A tyrosine near the target's C-terminus sat at the heart of this site, within reach of both CDR1 and CDR3 of the starting nanobody. The target was a forkhead-associated domain from Gammaproteobacteria. Every structure and outcome here came from computational prediction, not from an assay.

Target sequence: MAYLRHLFNGETVTLYELGEAIKIGRHADSDIRIEDLTVSATHCRLAAQAGGWWLEDMQSTNGTLMNGERVTRVQLAPNDVFSVGTHAFEFLPQLPTEFDKTLKIKKSWIPGIYYTE

Starting nanobody: QVQLQESGGGLVQPGGSLRLSCAASGFTLGNNNMYWVRQAPEKGLEWVSTIRGGSSYTYYADSVKGRFTVSRDNAKNTLYLQMNSLKPEDAAQYYCAKEFSLTSGGIILYRGQGTQVTVSS

Computed backbone of the complex, before any changes:
Amino acid sequence: MAYLRHLFNGETVTLYELGEAIKIGRHADSDIRIEDLTVSATHCRLAAQAGGWWLEDMQSTNGTLMNGERVTRVQLAPNDVFSVGTHAFEFLPQLPTEFDKTLKIKKSWIPGIYYTE
Amino acid sequence: QVQLQESGGGLVQPGGSLRLSCAASGFTLGNNNMYWVRQAPEKGLEWVSTIRGGSSYTYYADSVKGRFTVSRDNAKNTLYLQMNSLKPEDAAQYYCAKEFSLTSGGIILYRGQGTQVTVSS
Repeated sequence: MAYLRHLFNGETVTLYELGEAIKIGRHADSDIRIEDLTVSATHCRLAAQAGGWWLEDMQSTNGTLMNGERVTRVQLAPNDVFSVGTHAFEFLPQLPTEFDKTLKIKKSWIPGIYYTE
Repeated sequence: QVQLQESGGGLVQPGGSLRLSCAASGFTLGNNNMYWVRQAPEKGLEWVSTIRGGSSYTYYADSVKGRFTVSRDNAKNTLYLQMNSLKPEDAAQYYCAKEFSLTSGGIILYRGQGTQVTVSS
């Protein structure tokens, strides 16, 4: 199971489990919604294809950046980092460790936290 | 080295108050969504309260609104839960938790060891 590590100020904020395809943007329909004006409504997406993960910029205003350069469509390698506005994401092909003290709750228990129904 | 240590639980009478504390290390508490959840022996897991990272925006379960207040002290890297007007149904093991990962419908939390709250006359 692959993940995106959301980075802010050099720290991990959270991890996003990758399913088949993930949309990143400011729009409420985004799978990863970023309420930040530096992020386009439909900014970029990731999709699983042919045993790999592909990052595609959706004609965003500020671009989807890797190493400071705009990318249009690229296959992600392990630990690749890309920027969406002022936010950064690291591609993890798998979790590095398993944690004993975990709990699972539903997003729907907390209305408005992640704009999920 | 993410660590969470809850404290401040104990025995109180109905209508009483308690303040729970959660000392965090290995991460910046104020940059993370932080959660209080509780579990009683005869009940499942229940979400209690959340404070959003990077802001003072807070969320409460209906069962505790108006009685419980979540807060943090970023300088001490510590999360708090002020519990007022306690009821017998509030008795539970209380966990402080950091958001760890998100699934399509779920939130995976990393919790501490918990602190016990008992409400009885």

Numbering runs sequentially along each chain, without an antibody scheme. That tyrosine was target Y114. Around it, the binder's CDR3 paired backbone to backbone with two target segments, L15 to E17 and K101 to K107, while framework residues covered target L103, W109 and I110.

The first mutant was T28Y/T50M, and it was predicted to bind about as tightly as the start. In CDR1, Y28 kept the backbone hydrogen bond to target E11 but lost the one from the threonine hydroxyl. In CDR2, the longer M50 settled against target I113. Loss and gain may have cancelled, and the start remained the current lead.

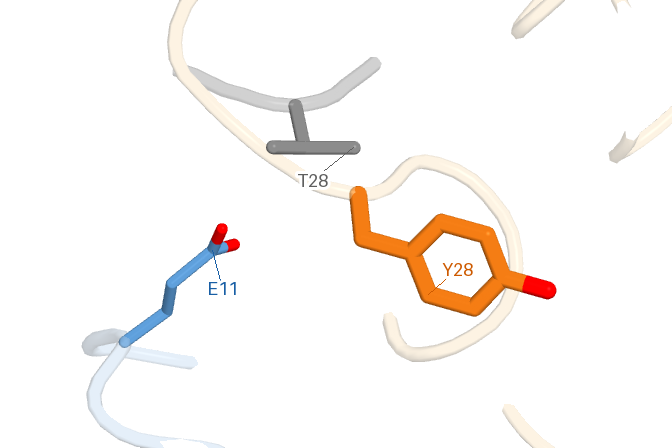
T28Y beside target E11, with the old side chain gray, the new one orange and the target blue. These views use one predicted model apiece and draw its polar contacts as dashes; a bond that most other predictions lack is treated as absent in the text.

N31Y/F100L probably left the binder holding the target far more tightly. In CDR1, N31 had only grazed target V13, whereas Y31 lay against target F8, N9 and E11 and hydrogen-bonded to N9. Tyrosine suits such a mixed patch, offering a ring and a polar tip. In CDR3, L100 kept the backbone bond to target L15 and the contact with F99. Neither edit was tested alone, and both went into the current lead.

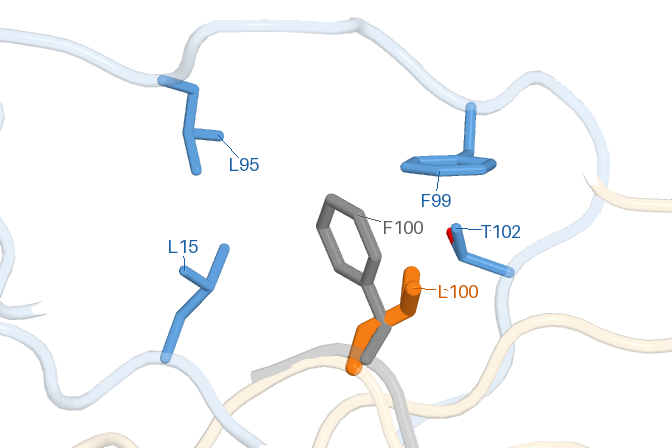
F100L among target L15, L95, F99 and T102.

Predicted affinity after T28Y/Y110L, relative to the current lead, decreased. Position 28 again gave up its side-chain bond to target E11, and L110 in CDR3 still touched target F99 but no longer K101. Binder Y31 also lost its packing against E11. The contacts did not reveal which loss, if any, mattered.

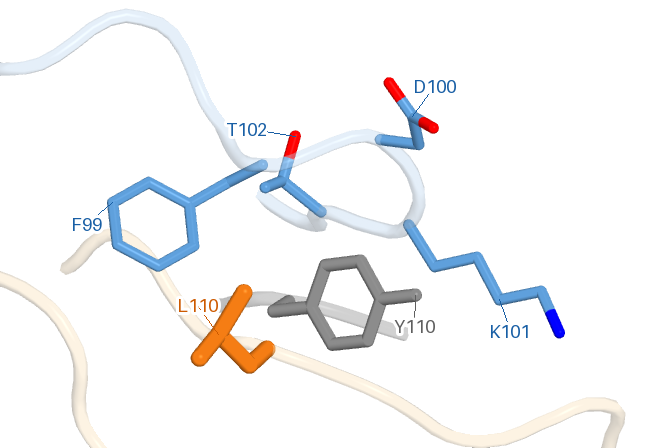
Y110L near target F99, D100, K101 and T102.

Grafting Y31V/I108G onto the current lead greatly loosened its modelled grip. V31 made no lasting contact with the target's F8, N9 and E11 patch. In CDR3, I108 had rested on target T102 and K104, while glycine hardly reached that strand. Both edits removed packing surface, and glycine may also have made the loop floppier.

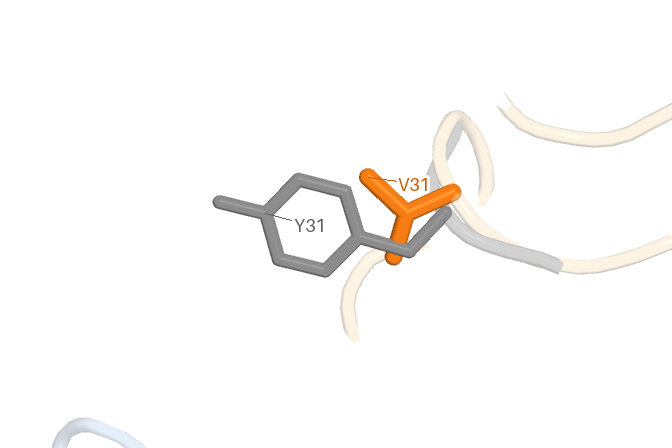
Y31V, with the old binder laid onto the new pose and no target residue close enough to draw.

Binding was computed for I107F, which hurt it. This CDR3 isoleucine fitted among target I105, K107 and Y114. Phenylalanine kept those neighbours and added target I110 and I113, but binder E99 lost its packing on target Y114, as did binder Y95 on target L103. The larger ring may have disturbed the surrounding fit despite touching more.

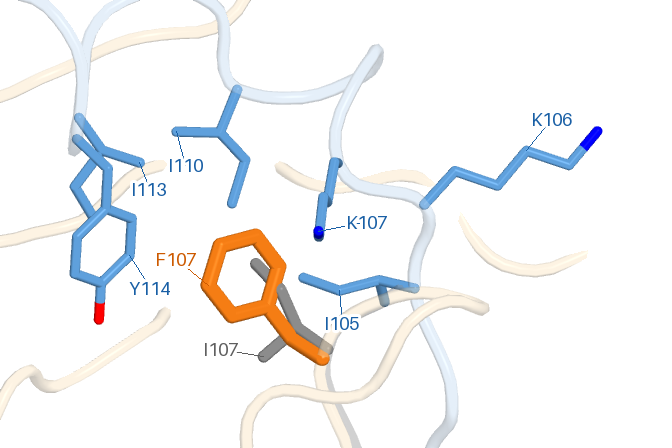
I107F among target I105, K107, I110, I113 and Y114.

Next came Y31R/L100M, predicted to be a far looser binder than the current lead. R31 merely brushed target N9, giving up the tyrosine's broad contact. M100 reached target L15 and T102 instead of F99, and binder L102 lost its backbone bond to target E17. Both mutants that removed Y31 had fared badly, suggesting that the ring mattered, although each carried another edit.

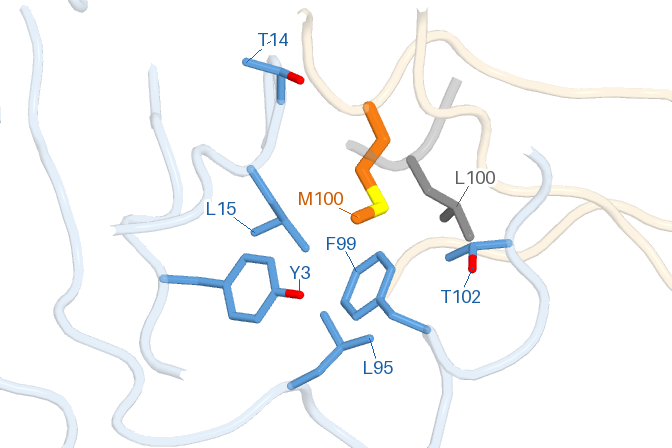
L100M among target T14, L15, F99 and T102.

T50V probably left the binder holding on just as tightly. Threonine and valine are similar in shape, and both sat at the fringe of target I110 and I113. Trading a hydroxyl for a methyl apparently mattered little at that distance, and the edit was not kept.

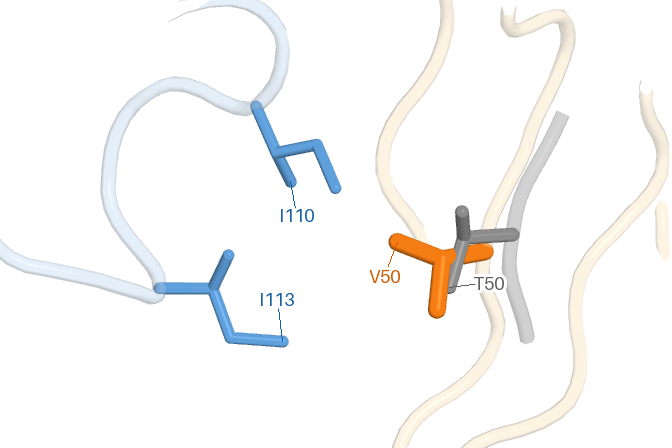
T50V near target I110 and I113.

Following L102V/Y110D, computed affinity rose far above that of the current lead. V102 preserved the backbone bonds to target L15 and E17 and the packing on Y16 and Y114; its beta-branched shape may have suited this strand-like stretch. D110 largely withdrew from target F99 and K101, though it placed a negative charge near that lysine. Elsewhere, binder S55 gained a hydrogen bond to target E35. These modest changes did not explain so large a gain, but both edits were carried forward.

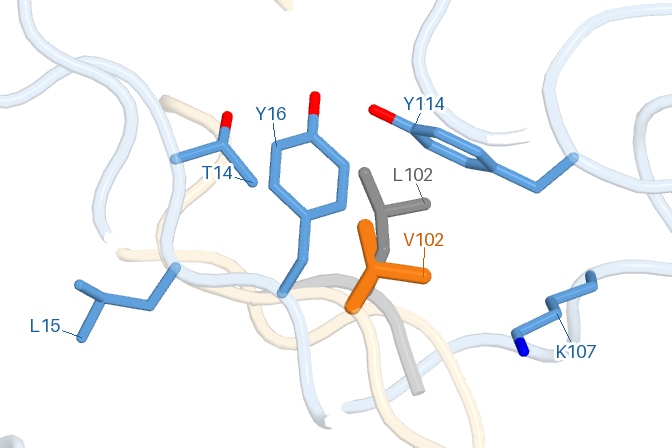
L102V beside target L15, Y16, K107 and Y114.

Adding S101L to the current lead improved its predicted grip. The serine in CDR3 had touched only target L15, whereas leucine extended into a cluster of target Y3, L15, Y16, L95 and F99. Filling that hydrophobic pocket was the likely benefit, and here a single edit could take the credit. It joined the current lead.

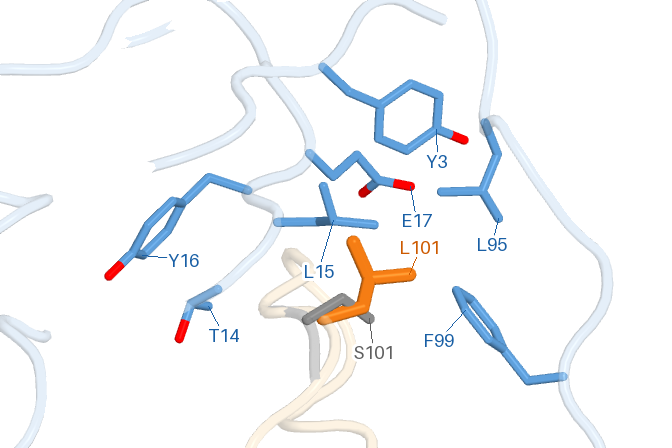
S101L among target Y3, L15, Y16, L95 and F99.

Binding was modelled for N32I/E99H, which hurt it badly. I32 in CDR1 gained contact with target V13. In CDR3, E99 had hydrogen-bonded to both target T14 and Y114; histidine stayed against both but bonded only to T14. A carboxylate can accept bonds from two hydroxyls at once, so breaking that bridge was a plausible cause, though N32I could have contributed.

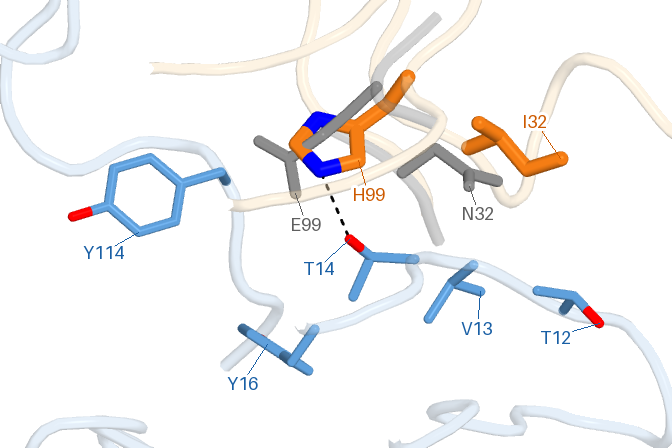
E99H and N32I near target V13, T14, Y16 and Y114.

The mutant Y35I/I107L came out as a looser predicted binder than the current lead. Binder Y35 had lain against target I105 and I110, which the shorter isoleucine failed to reach. L107 reproduced the contacts of the isoleucine it replaced. Poorer cover of the hydrophobic patch may explain the drop, but the edits were not separated.

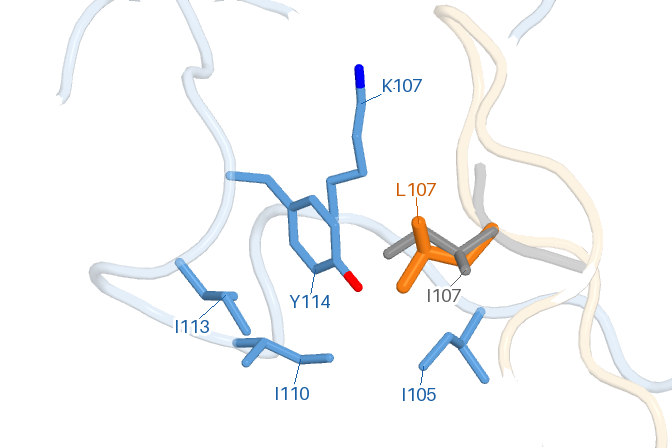
I107L among target I105, K107, I110, I113 and Y114.

N33Y/Y35M was expected to leave the binder far less tightly bound. In CDR1, Y33 hydrogen-bonded to the backbone of target R33, and M35 kept target I105 while trading I110 for Y114. Meanwhile binder Y31 left target N9 and E11 for D36 and H87. That suggested CDR1 had shifted across the surface, gaining new contacts at the expense of established ones.

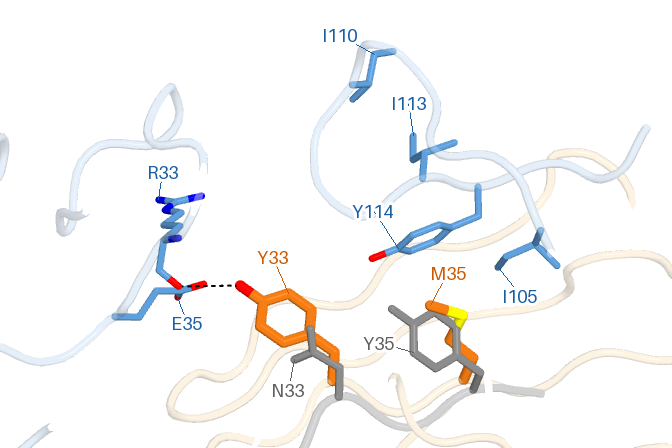
Y35M and N33Y near target R33, I105, I110 and Y114.

With G105S, predicted affinity stayed level with the current lead. Serine at this CDR3 position added a hydrogen bond to target K104, which glycine had scarcely touched. Bonds to a flexible lysine often gain little because water competes for them, and that may have applied here.

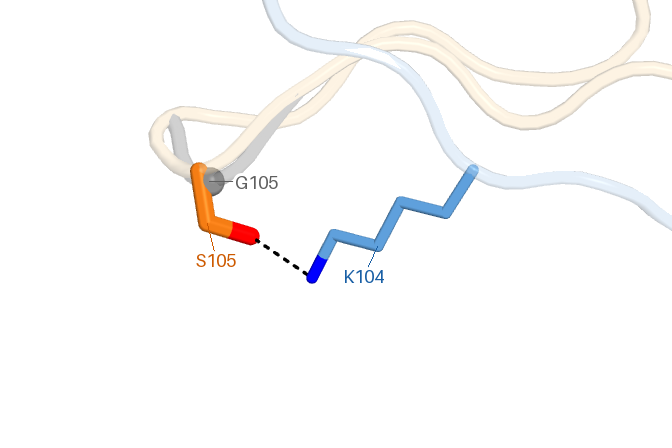
G105S beside target K104.

Grafting G106K/L109V onto the current lead loosened its computed grip. K106 found no stable partner, and it brought a positive charge to a part of CDR3 near target K104 and K107. V109 lost both the backbone bond to target L103 and the packing on I105. Either charge repulsion or frayed strand pairing could have been responsible.

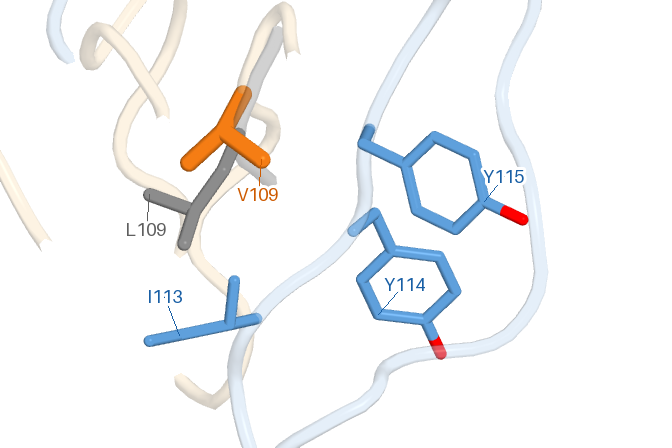
L109V with target I113, Y114 and Y115, the old binder laid onto the new pose.

Binding was predicted for G105D/D110Y, which neither helped nor hurt. D105 formed a salt bridge with target K104, and the restored Y110 leaned on target K101 and hydrogen-bonded to it. Both contacts involved mobile lysine residues, which perhaps limited their worth. The current lead was unchanged.

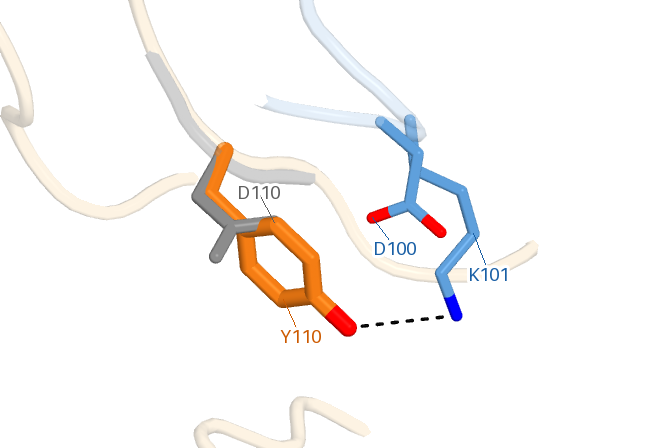
D110Y beside target D100 and K101.

G30S/D110Y gave a mutant modelled to bind as tightly as the current lead. Position 30 in CDR1 stayed clear of the target with either residue, and Y110 again engaged target K101. Two neutral results suggested that, in this background, aspartate and tyrosine served about equally well at binder position 110.

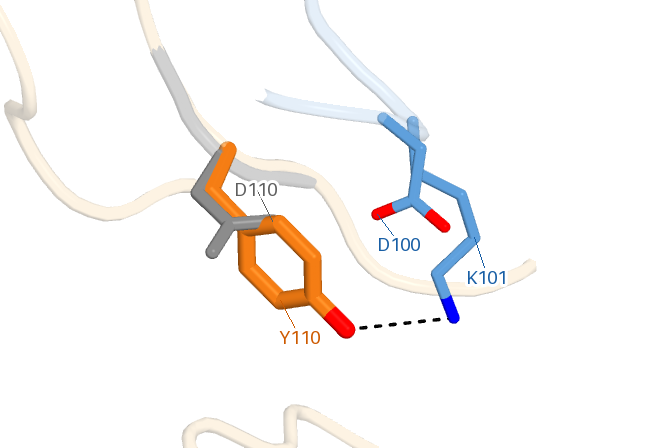
D110Y with neighbouring target residues D100 and K101.

G53A/G105S probably left binding just as tight. Neither glycine nor alanine at position 53 in CDR2 made lasting contact with the target. S105 repeated its hydrogen bond to target K104, again without apparent benefit, and neither edit was retained.

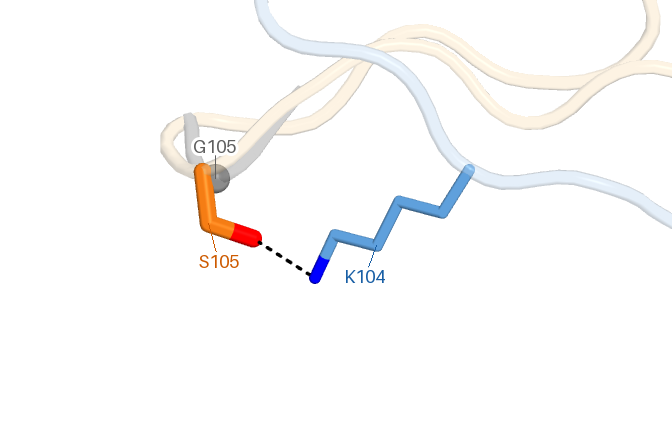
G105S next to target K104.

After N33M/V102H, modelled affinity fell below that of the current lead. M33 gained contact with target Y114, and H102 kept the valine's backbone bonds and packing partners. The losses lay elsewhere: binder Y35 and Y59 came away from target I110, and binder S55 from target E35. Extra bulk around Y114 may have nudged the binder out of position.

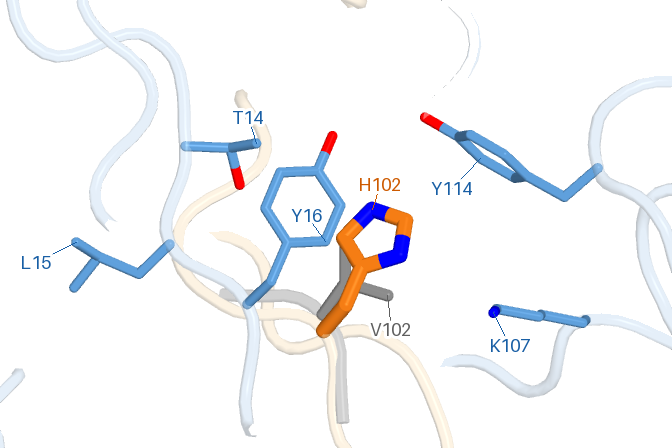
V102H beside target L15, Y16, K107 and Y114.

Putting S55D/G106A on the current lead left its predicted grip unchanged. In CDR2, D55 replaced a hydrogen bond to target E35 with a close approach of like charges, while the methyl of A106 met target K104. A small penalty and a small gain may have offset each other.

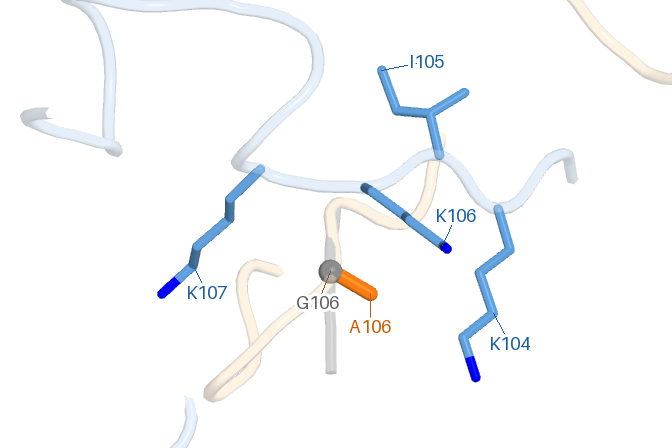
G106A near target K104, I105, K106 and K107.

The best design overall was the lead that emerged with S101L. It carried N31Y/F100L/S101L/L102V/Y110D and was predicted to bind far better than the start, with a confidently modelled interface.

Final nanobody: QVQLQESGGGLVQPGGSLRLSCAASGFTLGYNNMYWVRQAPEKGLEWVSTIRGGSSYTYYADSVKGRFTVSRDNAKNTLYLQMNSLKPEDAAQYYCAKELLVTSGGIILDRGQGTQVTVSS

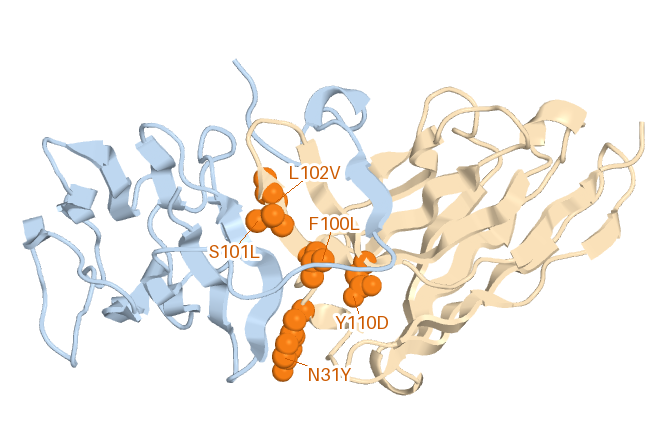
The whole final complex, with the target pale blue, the binder pale orange and side chains that differ from the start as orange spheres.

For this target, the predictions favored a CDR3 that paired its backbone along both target segments, using binder positions 100 and 102 on one side and 107, 109 and 111 on the other. The clearest side-chain preferences, each from a single edit, were leucine over serine at 101, facing the pocket around target Y3, L15 and F99, and isoleucine over phenylalanine at 107. Paired edits pointed less directly to a compact valine at 102, leucines at 100 and 109, isoleucine at 108 and a glutamate at 99 bridging target T14 and Y114. In CDR1 they favored tyrosine at 31, against target F8, N9 and E11, and at 35, against target I105 and I110.

The predictions disfavored mutants that added bulk around target Y114, replaced those two tyrosines or trimmed the side chains along the target's T102 to I105 strand. The changes tried at binder positions 30, 50, 53 and 105 made little difference, and extra polar contacts with target K101 and K104 brought no predicted gain.